The binder covers a helix of the Flavobacterium transport-associated protein, together with the neighbouring strand and loops. This surface mixes glutamines and charged side chains with leucine, methionine and isoleucine. The starting design, an 80-residue minibinder, meets it with its first and third helices.

Target: MKIKSILLGTGLAFSLLACSAKDADIEKEINAKLNDTPGIHVTVHEGVATIVGTCDDDAFKKNIESSVKSVKGVKTVINNCQIPEPNVEPAAAAVIINSDADLDKSVHKIVDAYDGVSATVVGGVITLSGEIKRDKLQPLMQSLQELKPKKVDNKLTIK

Starting binder: SKEELRRMVEENAEEFRRRFEPQLSPENRERLKRLLRRHMSEFMRMLDEKPDELSPEDDQRLINMFADNQNEQYAFIYAL

In silico complex, binder last:
Amino acid sequence: MKIKSILLGTGLAFSLLACSAKDADIEKEINAKLNDTPGIHVTVHEGVATIVGTCDDDAFKKNIESSVKSVKGVKTVINNCQIPEPNVEPAAAAVIINSDADLDKSVHKIVDAYDGVSATVVGGVITLSGEIKRDKLQPLMQSLQELKPKKVDNKLTIK
Amino acid sequence: SKEELRRMVEENAEEFRRRFEPQLSPENRERLKRLLRRHMSEFMRMLDEKPDELSPEDDQRLINMFADNQNEQYAFIYAL
Repeated sequence: MKIKSILLGTGLAFSLLACSAKDADIEKEINAKLNDTPGIHVTVHEGVATIVGTCDDDAFKKNIESSVKSVKGVKTVINNCQIPEPNVEPAAAAVIINSDADLDKSVHKIVDAYDGVSATVVGGVITLSGEIKRDKLQPLMQSLQELKPKKVDNKLTIK
Repeated sequence: SKEELRRMVEENAEEFRRRFEPQLSPENRERLKRLLRRHMSEFMRMLDEKPDELSPEDDQRLINMFADNQNEQYAFIYAL
């Protein structure tokens, strides 16, 4: 009698083990489907699949979520994988601002030799506007590229 | 004229190779050659599709393509 009563009191433990076994089977199926997905870990609890780790981009994040969601027994997918943010430094932004002033001076020295050509510099990008003869376009653009701008945006028309 | 555009693109490619190719590793020389060949092929294909007398719109389109290609060429060099 006493031994059987102790076993009855442990019935809650069996319920917990049954939930864990079902989740473990679902997790195995997910891992088989995700084959060779480094940096991603999926856990399953009560049919809820939680994805953690690092995703390379948004398309990868959506693909892995769809793959996990398609597994039988998965009720809900919580996708917590992180897409690495490009490192944009405040110092880089400050350098761009200072470079614009110096770049602008150099650009105008070059552009002054070309009648009908105007230039502006914003964010390291040189924007050309106005009119130019076709045979002058390549030398002008080459001279500006040697200043190492981010880009030369050509808005010139050929006269 | 189409001849002026052809000459401009060819001169740009020749000058670019002359200035930068000697400074490159053998691997990066091949990468540069592939880039310039791709740009040349794309430009010449579009140019050859046009009538001998270019409309102002087509002339501007080809000039914009040249400018975009040159931006990519310098971006390649400056990323090395």

All structures and effects here are computational, so prediction rather than experiment decides each outcome. Each mutant is made from, and compared with, the best design so far, called the reference. Residues cited with numbers up to 80 are the binder's, and higher numbers are the target's.

## Asp59Trp + Gln70Val

On the binder's helix 3, Asp59 forms a salt bridge with the target's Arg134, and Gln70 rests against Met141. Swap in Asp59Trp + Gln70Val and predicted binding ends up far weaker. No reliable pose emerges, so the lost charge pair and a β-branched valine, which suits helices poorly, are only possible causes.

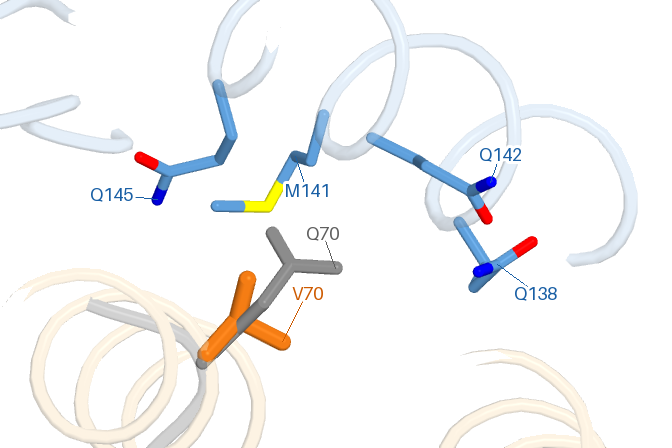
Gln70Val laid onto the reference pose near Gln138, Met141, Gln142 and Gln145, with the old side chain gray, the new one orange and target residues blue. Throughout, dashed lines are the polar contacts of just the one model drawn; some don't hold up in repeat predictions, and the text doesn't count them.

## Gln60Met + Asn71Glu

Gln60 and Asn71, on helix 3, hydrogen-bond to the backbones of Leu156 and Val152, respectively. Asn71 also bonds to Gln145 and contacts Lys151. When Gln60Met + Asn71Glu is introduced, the modelled complex is far weaker and its geometry uncertain. Neither replacement side chain can donate a hydrogen bond, which may undo the attachment to the target's backbone.

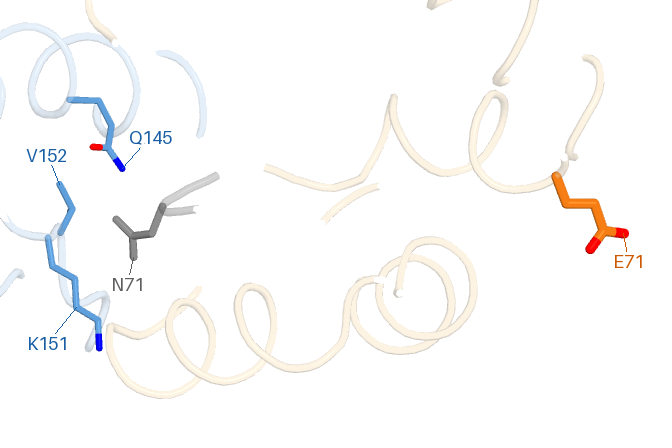
Asn71Glu laid onto the reference pose beside Gln145, Lys151 and Val152.

## Ser1Phe + Arg19Val

Consider Ser1Phe + Arg19Val. The terminal Ser1 grazes Arg134, while Arg19 on helix 1 forms a salt bridge with Glu146. Predicted affinity is sharply lowered, and the binder cannot be placed with confidence. Losing the salt bridge is a plausible cause, though not isolated here.

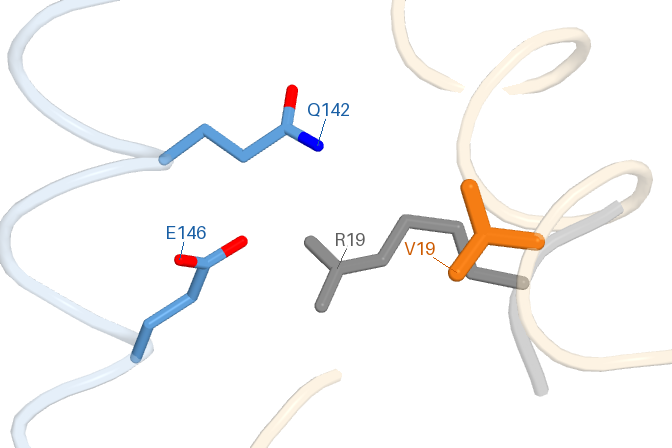
Arg19Val with Gln142 and Glu146.

## Glu49Ala + Asp58Glu

Neither Glu49 on helix 2 nor Asp58 on helix 3 touches the target consistently. In mutant Glu49Ala + Asp58Glu, computed binding is about the same, and the changes are not kept. The new residues also stay clear of the target, which probably explains the tolerance.

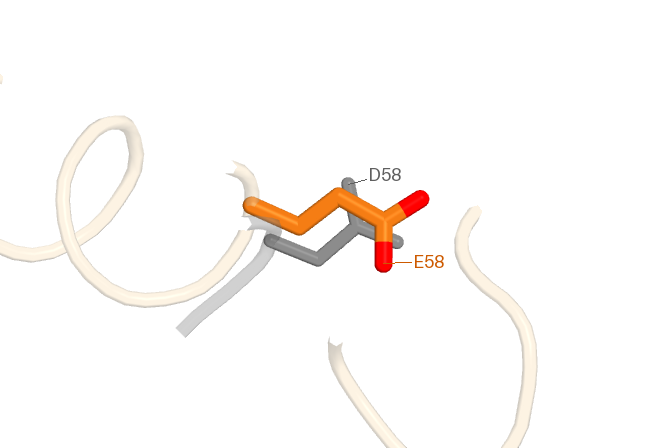
Asp58Glu, with no target residue close enough to draw.

## Gln70Ser + Tyr74Phe

Gln70 lies against Met141, and Tyr74, a turn further along helix 3, against Gln145. The Gln70Ser + Tyr74Phe mutant has far weaker predicted binding than the reference. No dependable pose results. Serine may be too short to reach Met141, but removing the tyrosine hydroxyl could also matter.

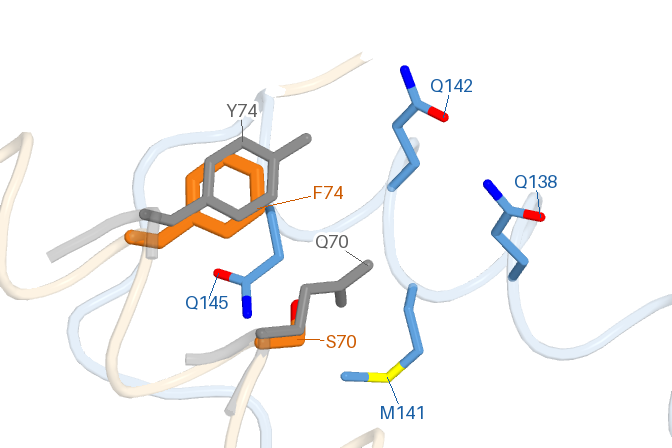
Gln70Ser + Tyr74Phe with Gln138, Met141, Gln142 and Gln145.

## Glu15Phe + Tyr78Trp

Glu15 on helix 1 brushes Gln142. Tyr78, near the end of helix 3, contacts Lys148 and hydrogen-bonds to the Gln145 backbone. Swap in Glu15Phe + Tyr78Trp and the binder is expected to bind much like the reference, which stays. Phe15 packs against Gln142 and Trp78 retains Lys148. The added packing may offset the lost hydrogen bond and reduced packing by Leu5, Asn12 and Arg19.

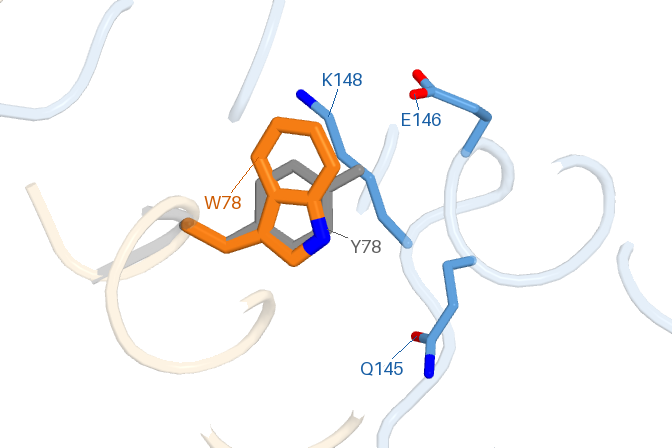
Tyr78Trp with Gln145, Glu146 and Lys148, the old binder laid onto the new pose.

## Asn12Ser + Phe66Trp

Asn12 on helix 1 hydrogen-bonds to Gln138, which Phe66 on helix 3 also contacts. When Asn12Ser + Phe66Trp is introduced, the predicted complex is tighter, and this mutant becomes the reference. Ser12 hardly reaches Gln138, but Trp66 spans Leu137, Gln138 and Met141, while Gln70 loses its packing against Met141. The larger ring probably covers this hydrophobic patch better, although the changes are not tested separately.

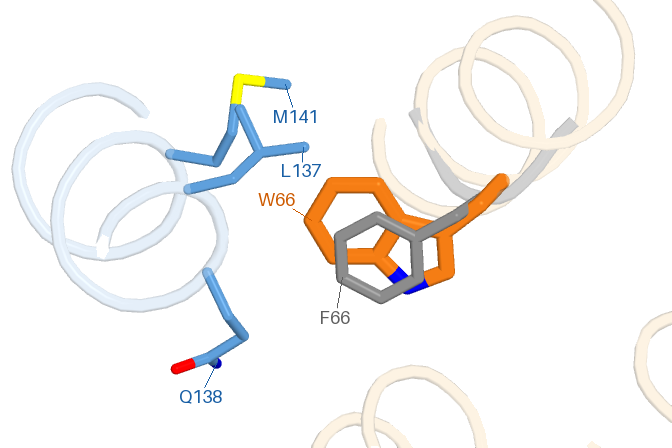
Phe66Trp with Leu137, Gln138 and Met141.

## Tyr74Asn + Tyr78Lys

Consider Tyr74Asn + Tyr78Lys, which replaces the tyrosines that engage Gln145 and Lys148. Relative to the reference, computed affinity is greatly lowered. The binder shifts, with Asn74 still against Gln145 and Lys78 bonding to the Pro149 backbone. Lost packing against Lys148 may contribute.

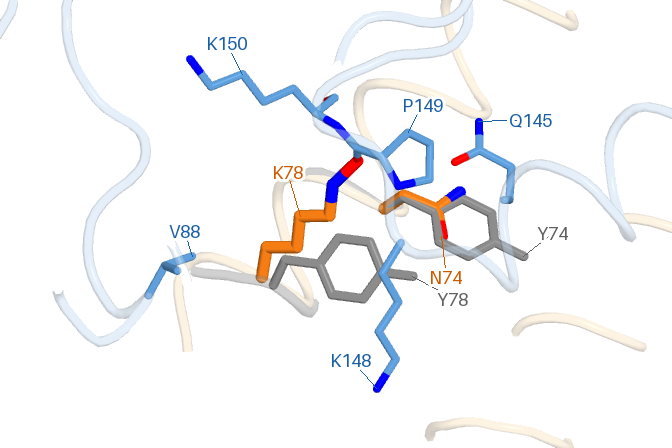
Tyr74Asn + Tyr78Lys near Gln145, Lys148 and Pro149, the old binder laid onto the new pose.

## Arg19Tyr + Asn71Trp

Arg19 pairs with Glu146, and Asn71 bonds to Gln145 and the Val152 backbone. In mutant Arg19Tyr + Asn71Trp, predicted binding is severely diminished, and no trustworthy pose is found. Tyrosine cannot supply the charge, and tryptophan is probably too bulky for the asparagine's site.

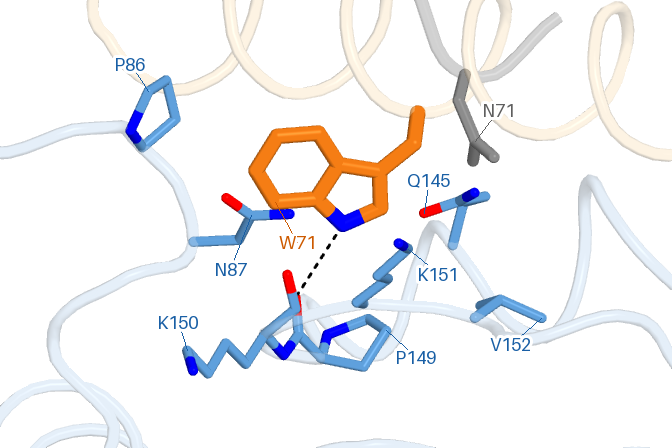
Asn71Trp near Gln145, Pro149, Lys151 and Val152.

## Glu11Arg + Gln70Leu

Glu11 on helix 1 has no stable target contact, and Gln70 now only skims Gln138, Met141 and Gln145. For Glu11Arg + Gln70Leu, modelled binding is stronger than that of the reference, and both changes are carried forward. Leu70 packs against Met141 and Gln145, while Arg11 just reaches Gln138. A nonpolar, helix-favoring leucine plausibly suits the methionine, though the charge reversal may also help.

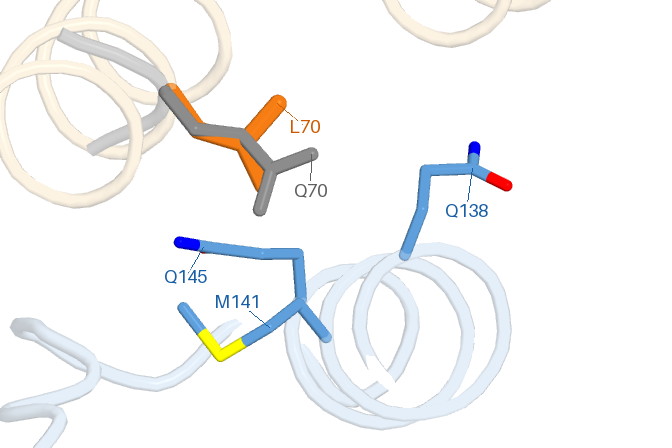
Gln70Leu with Gln138, Met141 and Gln145.

## Asp59Glu + Tyr78Asn

Asp59 pairs with Arg134, and Tyr78 holds Lys148 and the Gln145 backbone. Swap in Asp59Glu + Tyr78Asn and the design ends up a weaker predicted binder. The pose moves, with Glu59 keeping the salt bridge and Tyr74 gaining a hydrogen bond to Glu146. Asn78 loses the backbone bond and scarcely meets Lys148, making its short reach the likelier cause.

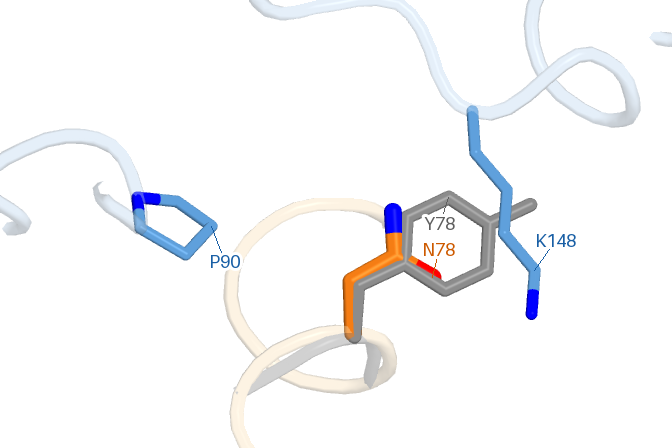
Tyr78Asn with Pro90 and Lys148, the old binder laid onto the new pose.

## Gln60Asn + Tyr78His

Gln60 and Tyr78 bond to the backbones of Leu156 and Gln145, respectively. When Gln60Asn + Tyr78His is introduced, the computed complex is weaker. These bonds disappear, although His78 still contacts Lys148. Because the earlier Trp78 mutant gives up its bond without a net penalty, shortening residue 60 may matter more.

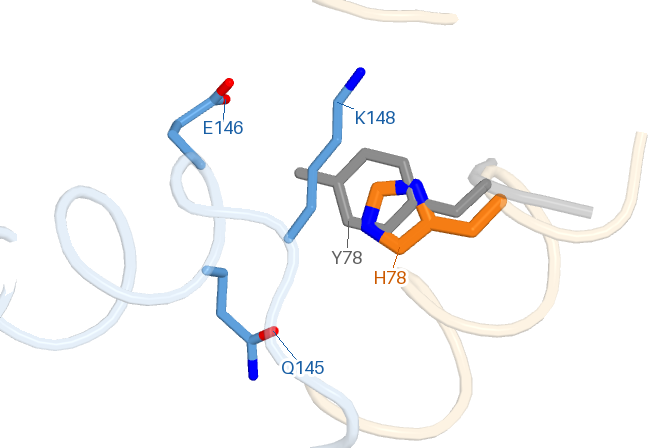
Tyr78His with Gln145, Glu146 and Lys148.

## Ile63Leu + Trp66Phe

Consider Ile63Leu + Trp66Phe. On helix 3, Ile63 contacts Ile158, and Trp66 covers Leu137, Gln138 and Met141. Predicted affinity falls steeply. Leu63 touches Leu137 and Ile158, but Phe66 keeps only Gln138. New packing by Leu5 and Ala67 apparently does not compensate, which supports a role for the larger ring without excluding a cost from Leu63.

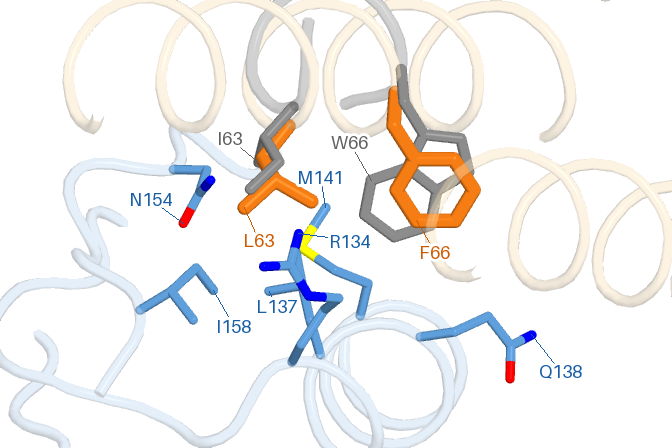
Ile63Leu + Trp66Phe near Leu137, Gln138, Met141 and Ile158.

## Tyr74Thr + Tyr78Lys

Tyr74 leans on Gln145, while Tyr78 engages that residue's backbone and Lys148. In mutant Tyr74Thr + Tyr78Lys, predicted binding is roughly preserved, and the reference stands. Thr74 bonds to Gln145 and contacts Lys148, and Lys78 lies along Lys148 and Pro149, bonding to their backbones. This mutant differs from Tyr74Asn + Tyr78Lys only at position 74, so threonine accounts for the better showing, perhaps by enabling this alternative network.

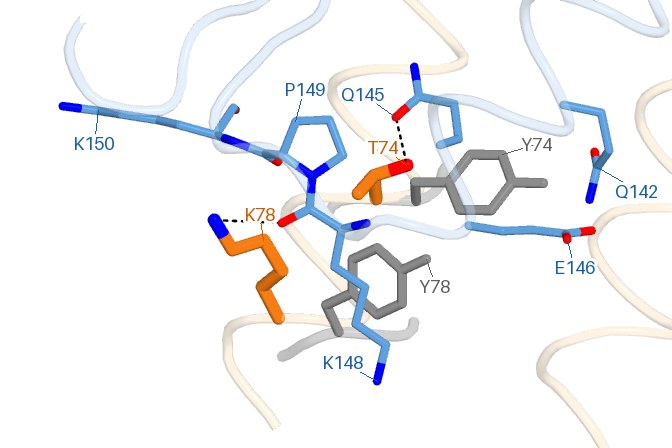
Tyr74Thr + Tyr78Lys near Gln145, Lys148 and Pro149.

## Glu15Lys + Leu70Arg

In the reference, Glu15 hydrogen-bonds to Gln138 and Leu70 sits against Met141 and Gln145. The Glu15Lys + Leu70Arg mutant shows far weaker computed binding. Lys15 only grazes Gln138, and Arg70 leaves Met141 and hardly meets Gln145. A charged group probably suits the methionine poorly, and the lost hydrogen bond may add to the cost.

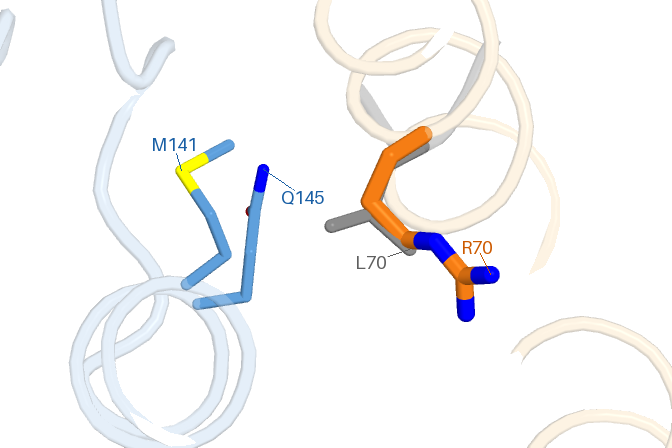
Leu70Arg with Met141 and Gln145.

## Phe20Asp + Asn71Asp

Phe20 on helix 1 lightly touches Glu146, while Asn71 engages Gln145, Lys151 and Val152. Swap in Phe20Asp + Asn71Asp and modelled binding ends up far weaker. Asp71 keeps these partners and adds a salt bridge to Lys151, so its contacts do not explain the drop. Asp20 makes no lasting contact, Glu4 loses its salt bridge to Arg134, and Trp66 loses Met141. Replacing phenylalanine with a charge may disturb the binder's own packing.

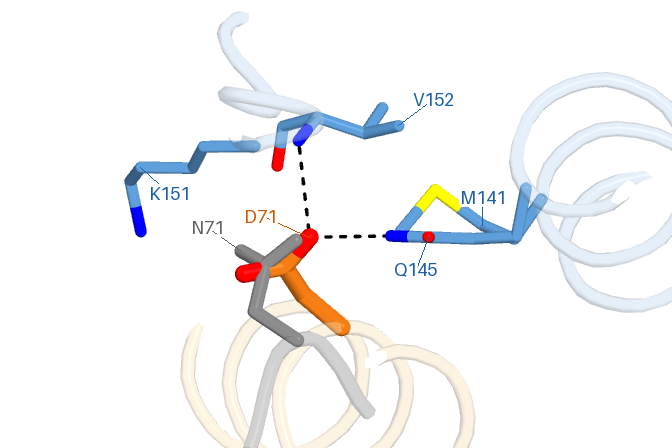
Asn71Asp with Met141, Gln145, Lys151 and Val152.

## Asn64Phe + Trp66Ser

Asn64 on helix 3 brushes Asn154, and Trp66 spans Leu137, Gln138 and Met141. When Asn64Phe + Trp66Ser is introduced, the predicted complex is far weaker. Phe64 reaches Leu137, Asn154, Leu156 and Ile158, but Ser66 only skims Gln138, and Gln60 loses its backbone bond. The new ring seemingly cannot make up for these losses.

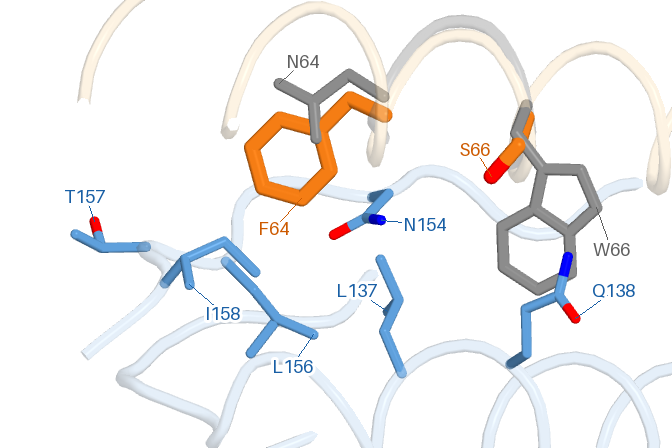
Asn64Phe + Trp66Ser near Leu137, Gln138, Asn154, Leu156 and Ile158, the old binder laid onto the new pose.

## Glu15Val + Phe16Ile

Consider Glu15Val + Phe16Ile on helix 1, where Glu15 bonds to Gln138 and Phe16 has no persistent target contact. Predicted affinity is raised, and both changes are kept. Val15 packs against Gln142, which Ile16 just touches. Met8 and Arg11 settle against Gln138, and Glu4 against Arg134, suggesting that the changes together seat helix 1 more closely.

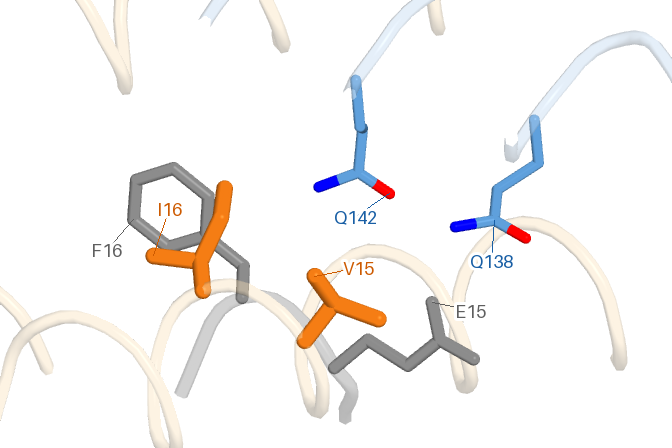
Glu15Val + Phe16Ile with Gln138 and Gln142.

## The resulting design

The best design combines Glu11Arg + Asn12Ser + Glu15Val + Phe16Ile + Phe66Trp + Gln70Leu. Its predicted binding is far stronger than that of the starting design, and its interface is modelled with confidence.

Final binder: SKEELRRMVERSAEVIRRRFEPQLSPENRERLKRLLRRHMSEFMRMLDEKPDELSPEDDQRLINMWADNLNEQYAFIYAL

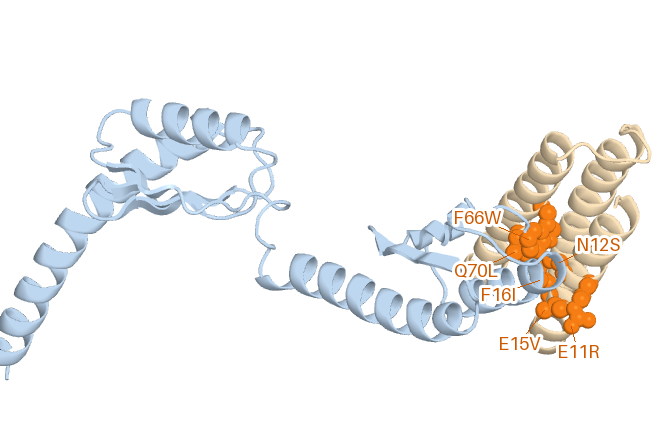
The whole final complex, with the target pale blue, the binder pale orange and side chains that differ from the start as orange spheres.

## What this target wants from a binder

The predictions favor a hydrophobic centre on helix 3: Ile63 against Leu137 and Ile158, a large aromatic Trp66 across Leu137, Gln138 and Met141, and an aliphatic Leu70 beside Met141. Around it, they favor side chains that hydrogen-bond to the target's backbone, namely the amides Gln60 and Asn71 and the hydroxyl of Tyr78. The end of this helix allows alternatives, since Thr74 with Lys78 roughly matches the tyrosines.

On helix 1, the favored design sets the compact Ser12 and Val15 against Gln142. Complementary charges flank the centre, with Glu4 and Asp59 meeting Arg134 and Arg19 meeting Glu146.

The predictions disfavor mutants that shrink residue 66, put valine, serine or arginine at 70, replace Arg19, Gln60 or Asn71, or place asparagine at 74 or 78. Because every mutant carries paired changes, most of these single-position preferences remain inferences.